Side-chain changes in an antibody Fv against a phage head-tail connector protein

A helical aspartate, ringed by a tyrosine, a phenylalanine and a leucine from the antibody's light chain, marks this site on the phage gp6-like head-tail connector protein from Ligilactobacillus. All structures, and every rise or fall in binding, are computed and have not been checked by measurement.

Target: MANLADLKLSLRLDGDTDDALLKGYLATAESYIKNAVAEDAPDDFWTRVDVNDLANTATLALAATYYNNRQVVTTTTVNPIDLTLSAIIGTLRGKYSRYQEEASADG

Starting Fv: VH: EVQLLESGGGLVQPGGSLRLSCAASGFTFDDYEMSWVRQAPGKGLEWVSSIIVSGGITYYADSVKGRFTISRDNSKNTLYLQMNSLRAEDTAVYYCARVPSERRYGGAHLDVWGQGTTVTVSS VL: QAVLTQPASLSASPGASASLTCTLRSGINVGKYFIYWYQQKPGSPPQYLLRYYSDSMKQQGSGVPSRFSGSKDASANAGILLISGLQSEDEADYYCMILQSYARVFGGGTKLTVL

Predicted starting complex, target first:
């Protein structure tokens, strides 16, 4: 899963001053991404390597956006980050639909 | 026929080292995540380690972190477990097990098991 | 406290049903996990039986009879393996498992005796 060290690296932060704030943004972003993909997906889905890589990318991007706009929790403007986030969520939704089909198939 | 065959078990003193091998046949080894699971005499199952298809990501139980190293050689269809700093509580039958391909079954279960190889750590 | 708790033993008569429970530790919600079940007979490796998440997300292992089925009891925070029409060959050890993050966690196992 996305972690604080990776978020700080993406924001080019060297100190620990904002660690509590960054952890909050990371948790909020992770919750947003997971809920946008599926209401109640099993933990098994999120730990698949291809799913995890995409989810972490989206979570880090969203958490970084929260930090950079910490006076405003949401963005109302469409920009390359927002379009990229939508594409990742769409890809993850497609992967979840396929996962559900495979998870209900007799083996 | 899909088969997993473990080897390399034996008797070793505490603090010693041992390398287990698991030869895979009857399937495309490169497409499957692999695991080691152990079972102490008269006890239940304990997951030890897993490795993804490429070998680039490995996972370990807390009880073995820093002492055991899982690896694979896809060109030889072989899974390995290097066990260092062995302790008496590592005494068990060690099973090699296969995780089904995500594209076909979508699960985290262990669908094919070897017969196991016995490791005894005794002073 | 163990992550998964199973009773050590269970006995049932041939032709009856057995309900094997796998209780998750407080703070781990059974509703969020696939519950995986394995059978192990003496002298043999374990064999995968089935997994259950919900009625729409479940899977029977290859060659596993339909008299084996999975379910959950949310009020008990437990996964359940139901074996109906018990046969003498069902006498075995049964393990539940979950994937918690990247770790496979097994229950302690239940020895089923068919008397």
């Amino acid at each position: 899963m996305a972690n604080l060290a990776d978020l700080k690296l993406s924001l080019r932060l060297d100190g620990d001053t904002d660690d509590a704030l960054l952890k909050g943004y990371l948790a909020t972003a992770e919750s947003y991404i997971k809920n946008a993909v599926a209401e109640d997906a099993p933990d098994d889905f999120w730990t698949r390597v291809d799913v995890n890589d995409l989810a972490n990318t989206a979570t880090l991007a969203l958490a970084a956006t929260y930090y950079n706009n910490r006076q405003v929790v949401t963005t109302t403007t469409v920009n390359p980050i927002d379009l990229t986030l939508s594409a990742i969520i769409g890809t993850l939704r497609g992967k979840y639909s396929r996962y559900q089909e495979e998870a209900s198939a007799d083996g | 026929e899909v088969q997993l065959l473990e080897s390399g078990g034996g008797l070793v003193q505490p603090g010693g080292s041992l390398r287990l091998s698991c030869a895979a046949s009857g399937f495309t080894f490169d497409d499957y995540e692999m695991s080691w699971v152990r079972q102490a005499p008269g006890k239940g199952l304990e997951w030890v380690s897993s490795i993804i298809v490429s070998g680039g990501i490995t996972y370990y139980a807390d009880s073995v972190k820093g002492r055991f190293t899982i690896s694979r050689d896809n060109s030889k269809n072989t899974l390995y477990l290097q066990m260092n700093s062995l302790r008496a509580e590592d005494t068990a039958v060690y099973y090699c097990a296969r995780v089904p391909s995500e594209r076909r079954y979508g699960g985290a279960h262990l669908d094919v098991w070897g017969q196991g190889t016995t490791v005894t750590v005794s002073s | 406290q163990a992550v998964l708790t199973q009773p050590a033993s269970l006995s049932a008569s041939p032709g009856a049903s057995a309900s094997l429970t796998c209780t998750l530790r407080s703070g781990i919600n059974v509703g969020k996990y696939f519950i995986y079940w394995y059978q192990q007979k003496p002298g043999s490796p374990p064999q995968y039986l089935l997994r259950y998440y919900s009625d729409s997300m479940k899977q029977q292992g290859s060659g596993v009879p339909s008299r084996f089925s999975g379910s959950k009891d949310a009020s008990a925070n437990a996964g359940i393996l139901l074996i109906s029409g018990l046969q003498s060959e069902d006498e075995a050890d049964y393990y539940c498992m979950i994937l918690q993050s990247y770790a496979r966690v097994f229950g302690g196992g239940t020895k089923l005796t068919v008397l």

Numbering runs sequentially along each chain, not by an antibody scheme. Antibody residues are marked heavy or light; all others belong to the target. Each mutant is built on and compared with the working design, the best one so far.

1. Heavy Glu102 to Thr is paired with light Ser101 to Ile. The CDR-H3 glutamate forms a salt bridge with Arg48 but lies near the like-charged Asp50, and the CDR-L3 serine's backbone hydrogen-bonds to Asp43. Computed binding goes down. The threonine only grazes Arg48, while the isoleucine rests on Thr47 and moves its backbone bond there. Light Tyr36 and light Tyr53 also lose contacts, so the cause cannot be pinned to one place.

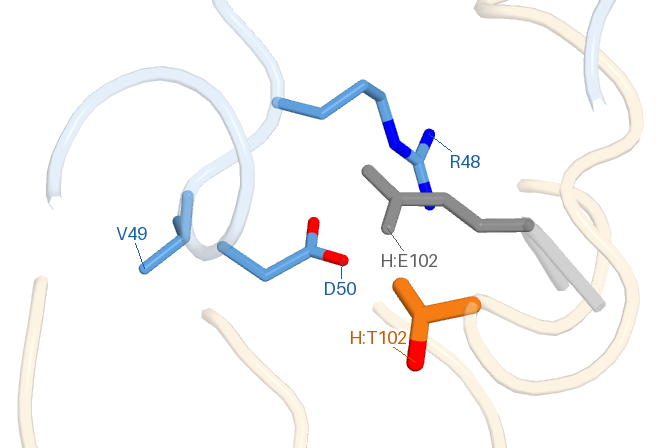
Heavy Glu102 to Thr beside Arg48, Val49 and Asp50, with the old side chain gray, the new one orange and target residues blue. Throughout, dashed lines are the polar contacts of just the one model drawn; a bond that most other predictions lack is treated as absent in the text.

2. Light Tyr102 to Arg changes a CDR-L3 residue that lies against Thr47 and hydrogen-bonds to Asn52. The change is predicted to be harmless, but gains nothing and is not kept. Arginine stays against Thr47 and bonds to its backbone. Heavy Tyr105 gains contacts as heavy Glu102 loses its salt bridge, and these shifts may offset each other.

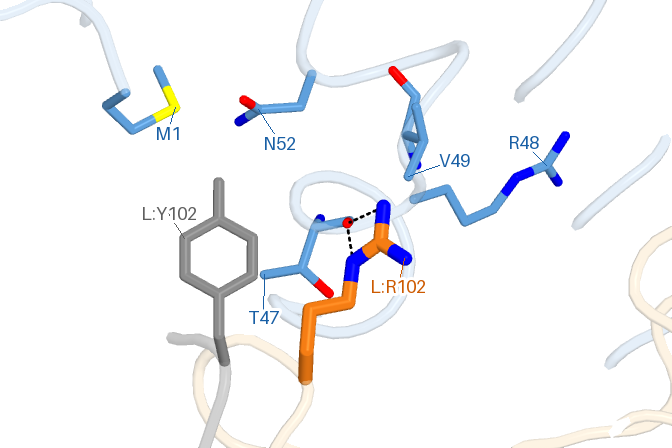
Light Tyr102 to Arg, with Thr47, Arg48 and Asn52.

3. Heavy Glu102 to Tyr replaces the partner of Arg48, and light Arg104 to Trp alters a CDR-L3 residue with no lasting target contact. The mutant is expected to be a weaker binder. It cannot be placed reliably on the target, so contacts do not show which new ring is responsible.

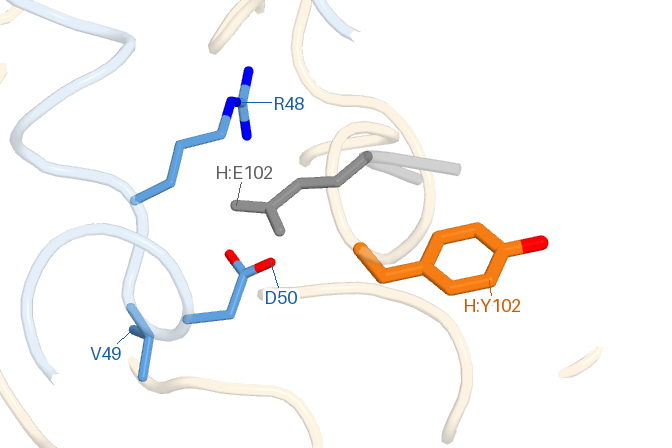
Heavy Glu102 to Tyr, with Arg48, Val49 and Asp50.

4. Light Phe34 to Tyr adds a hydroxyl to a CDR-L1 ring nestled among Pro42, Asp44, Tyr99 and Ala103. Computed binding drops sharply, and no dependable bound structure emerges. The starting geometry suggests that this pocket has little room for an extra polar group.

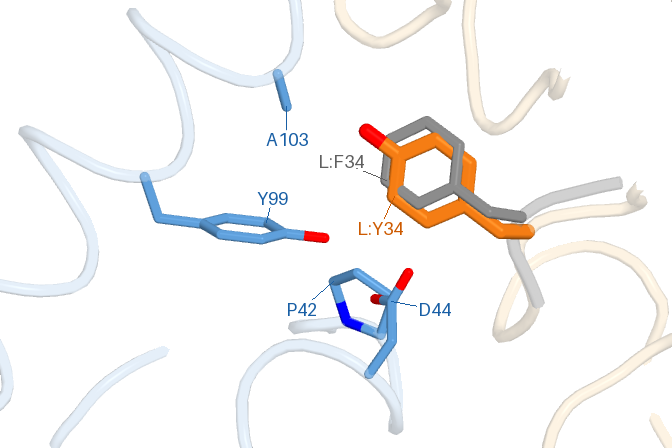
Light Phe34 to Tyr among Pro42, Asp44, Tyr99 and Ala103.

5. Light Lys58 to Phe changes a CDR-L2 residue that bonds to Ala103, backbone to backbone. Computed binding holds about level, and the lysine stays. The bond survives in the mutant, probably because it needs no particular side chain. The ring adds contact with Ala105, while the Arg48 salt bridge and the bond from light Ser101 to Asp43 disappear.

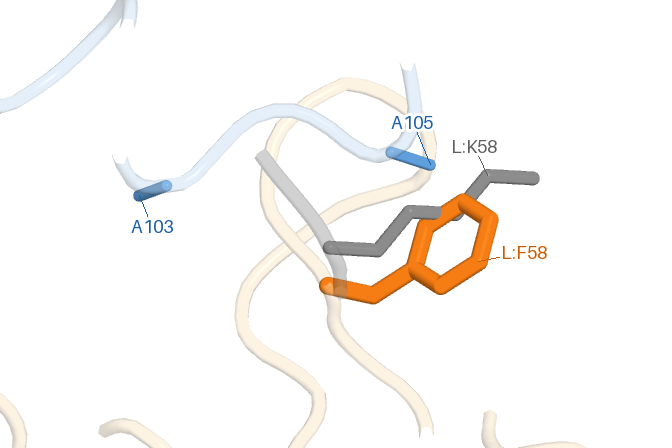
Light Lys58 to Phe, with Ala103 and Ala105.

6. Heavy Ile52 to Val in CDR-H2 and light Ser56 to Gly in CDR-L2 trim residues that only brush Val49 and Ser104, respectively. By the model, the mutant is about as likely to bind, and it is not adopted. Valine makes no consistent contact and glycine still skims Ser104, so neither trimmed group seems to contribute much.

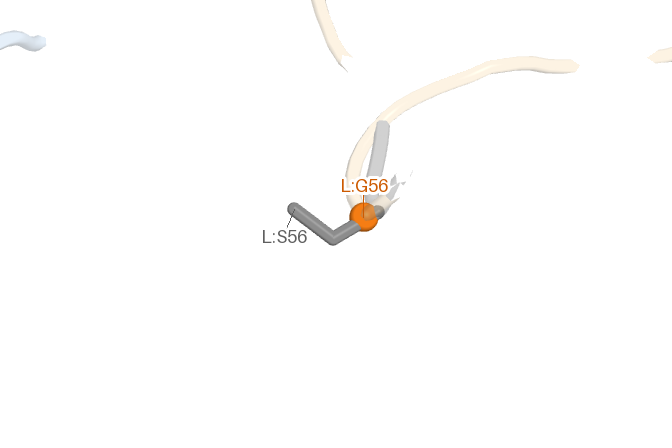
Light Ser56 to Gly, with no target residue near enough to draw.

7. Heavy Arg103 to Ile in CDR-H3 comes with light Arg51 to Trp in the framework. Both arginines just reach target Glu102, and the light one also brushes Ala103. The pair is predicted to be very harmful, and the complex is too uncertain to interpret. Losing positive charge near an acidic surface may matter, as may the tryptophan's bulk.

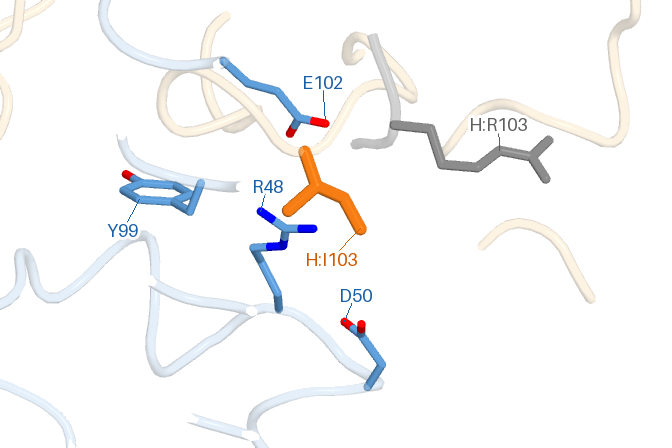
Heavy Arg103 to Ile, laid onto the earlier design's pose, with Arg48, Asp50, Tyr99 and target Glu102.

8. Light Gln100 to His changes a CDR-L3 residue in marginal contact with Asp43. Computed binding goes up, and this becomes the working design. Histidine has no persistent target contact. Heavy Tyr105 gains packing and a backbone bond with target Glu102, while the Arg48 salt bridge and contacts with Asp43 and Ala103 are lost. These shifts do not explain the gain, though they suggest the salt bridge is dispensable.

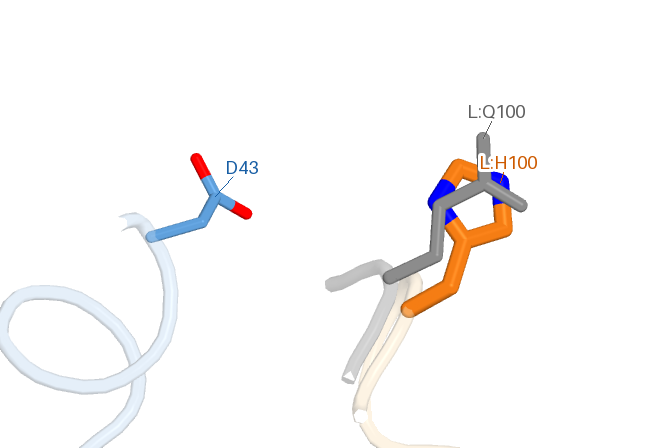
Light Gln100 to His beside Asp43.

9. This mutant combines heavy Tyr105 to Arg, light Phe34 to Asn and light Tyr53 to Leu. The heavy tyrosine meets target Glu102, and the phenylalanine sits against Pro42, Asp44 and Tyr99. The light tyrosine, in CDR-L2, covers Pro42 and bonds to the side chain and backbone of Asp40. The mutant is less likely to bind, by the model. Arginine hardly reaches target Glu102, asparagine trades packing for hydrogen bonds to Asp44 and Tyr99, and leucine keeps only Pro42. The new polar bonds apparently cannot make up for three lost rings.

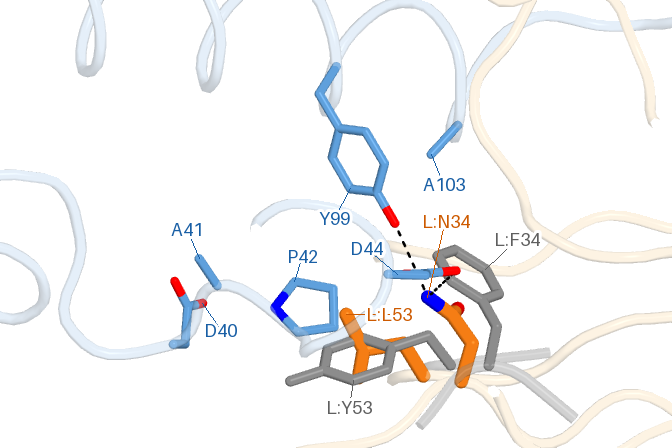
Light Phe34 to Asn and light Tyr53 to Leu, with Asp40, Pro42, Asp44 and Tyr99.

10. Heavy Tyr105 to Trp and heavy Ala108 to Ser, both in CDR-H3, accompany light Tyr102 to Phe. Beforehand, the heavy tyrosine contacts target Glu102, the alanine grazes Asp44, and the light tyrosine meets Thr47 and Asn52. The mutant is expected to be a stronger binder, and all three changes carry forward. Tryptophan keeps the backbone bond and lies against Arg48 and Tyr99, serine hydrogen-bonds to Asp44, and phenylalanine rests on Thr47 and Asn52. A broader ring and a new donor for the aspartate are both plausible contributors, but neither is tested alone.

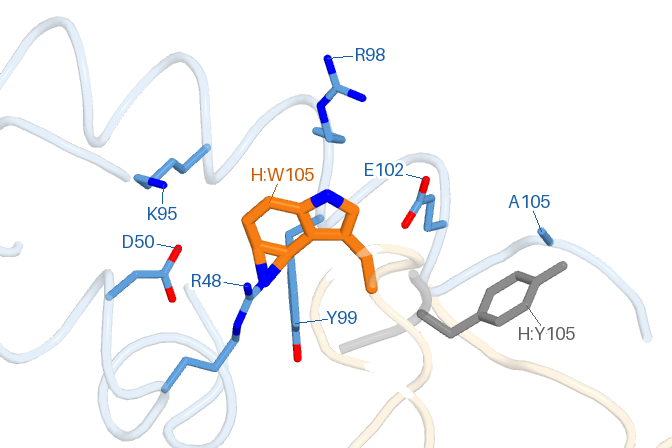
Heavy Tyr105 to Trp, with target residues including Arg48, Tyr99 and Glu102.

11. The changes are heavy Arg104 to His, heavy Trp105 to Met and light Phe102 to Leu. The CDR-H3 arginine skims target Glu102, the tryptophan spans Arg48 and Tyr99, and the phenylalanine touches Thr47 and Asn52. Computed binding goes down. Histidine remains peripheral, methionine retains only the backbone bond, and leucine loses Asn52. Reduced aromatic packing is the likely cost, despite new contacts between light Gln59 and Asp106.

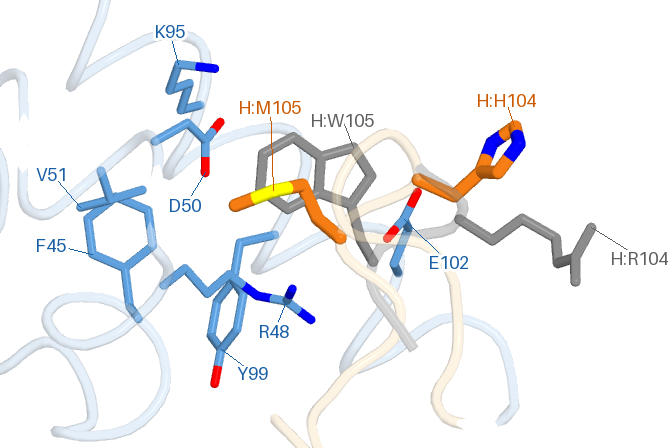
Heavy Trp105 to Met and heavy Arg104 to His, with target residues including Arg48, Tyr99 and Glu102.

12. Heavy Ile52 to Leu is paired with light Tyr53 to His. The isoleucine now rests against Val49, and the tyrosine bonds to Asp40 and covers Pro42. The pair is predicted to be helpful and joins the working design. Leucine eases away from Val49. Histidine gives up the bond to the Asp40 side chain, keeps the one to its backbone, and lies against Asp40 and Pro42. Heavy Arg104 and heavy Trp105 also gain packing, so the benefit may come from a closer overall fit, to which either change could contribute.

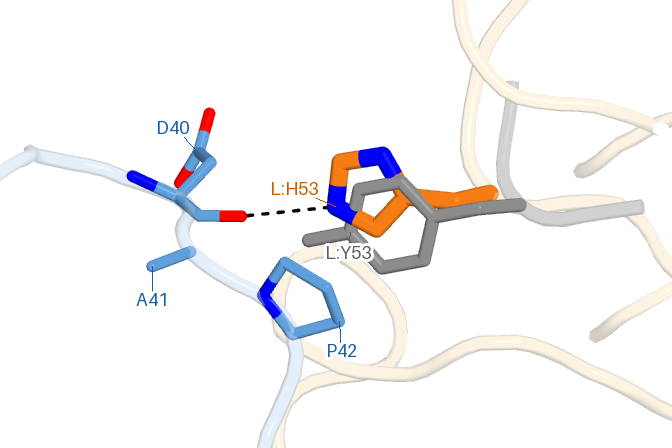
Light Tyr53 to His, with Asp40, Ala41 and Pro42.

13. Heavy Arg104 to Gly and heavy Trp105 to Arg come with light His53 to Leu. The original arginine leans on target Glu102; the tryptophan touches that residue plus Asp44, Arg48, Tyr99 and Ala103; and the histidine holds Asp40 and Pro42. The mutant is expected to be a much weaker binder. Glycine and the new arginine make only glancing contacts, and leucine again keeps Pro42 but loses Asp40. Stripping two patches at once probably accounts for the size of the drop.

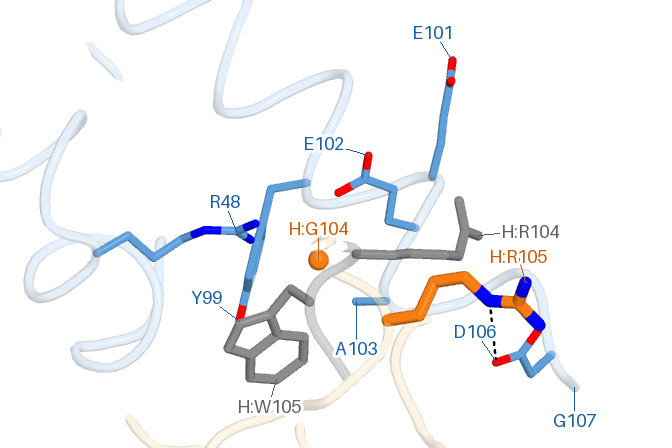
Heavy Trp105 to Arg and heavy Arg104 to Gly, with target residues including Arg48, Tyr99, Glu102 and Asp106.

14. Light Tyr36 to Phe, light His53 to Ala and light Leu99 to Tyr are made together. The CDR-L1 tyrosine hydrogen-bonds to Asp44, the histidine engages Asp40 and Pro42, and the CDR-L3 leucine sits against Asp44 and Thr47. By the model, the mutant is far less likely to bind. No trustworthy complex is obtained, but removing two hydrogen-bonding groups and crowding Asp44 are possible causes.

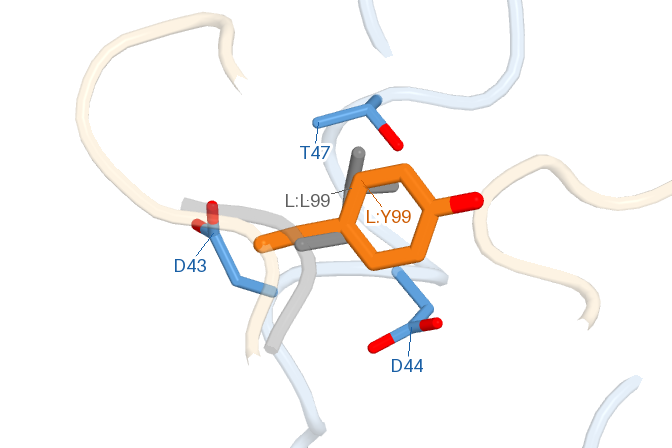
Light Leu99 to Tyr, laid onto the earlier design's pose, with Asp43, Asp44 and Thr47.

The best design overall is mutant 12, which has a confidently modelled interface and is predicted to bind far better than the start. It carries heavy Ile52 to Leu, heavy Tyr105 to Trp, heavy Ala108 to Ser, light Tyr53 to His, light Gln100 to His and light Tyr102 to Phe.

Final Fv: VH: EVQLLESGGGLVQPGGSLRLSCAASGFTFDDYEMSWVRQAPGKGLEWVSSILVSGGITYYADSVKGRFTISRDNSKNTLYLQMNSLRAEDTAVYYCARVPSERRWGGSHLDVWGQGTTVTVSS VL: QAVLTQPASLSASPGASASLTCTLRSGINVGKYFIYWYQQKPGSPPQYLLRYHSDSMKQQGSGVPSRFSGSKDASANAGILLISGLQSEDEADYYCMILHSFARVFGGGTKLTVL

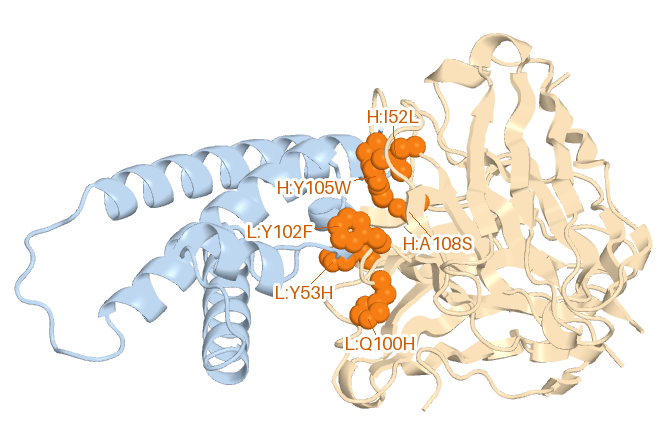
The whole final complex, with the target pale blue, the antibody pale orange and side chains that differ from the start as orange spheres.

The predictions favor a binder that surrounds Asp44 with neutral hydrogen-bond donors, light Tyr36 and heavy Ser108, and with nonpolar packing from light Phe34 and light Leu99. Around that core they favor rings: tryptophan at heavy 105 against Arg48 and Tyr99, histidine at light 53 to cover Pro42 and bond to the Asp40 backbone, and phenylalanine at light 102 against Thr47 and Asn52, although arginine is tolerated in place of the original tyrosine there. Most of these preferences rest on combined changes. Histidine at light 100 is favored on its own, without a clear structural reason.

The clearest thing to avoid is an added hydroxyl on light Phe34. The predictions also disfavor combinations that remove the ring at heavy 105 or light 53, that replace heavy Glu102, or that replace both heavy Arg103 and light Arg51. Peripheral positions such as light 56 and light 58 appear more forgiving.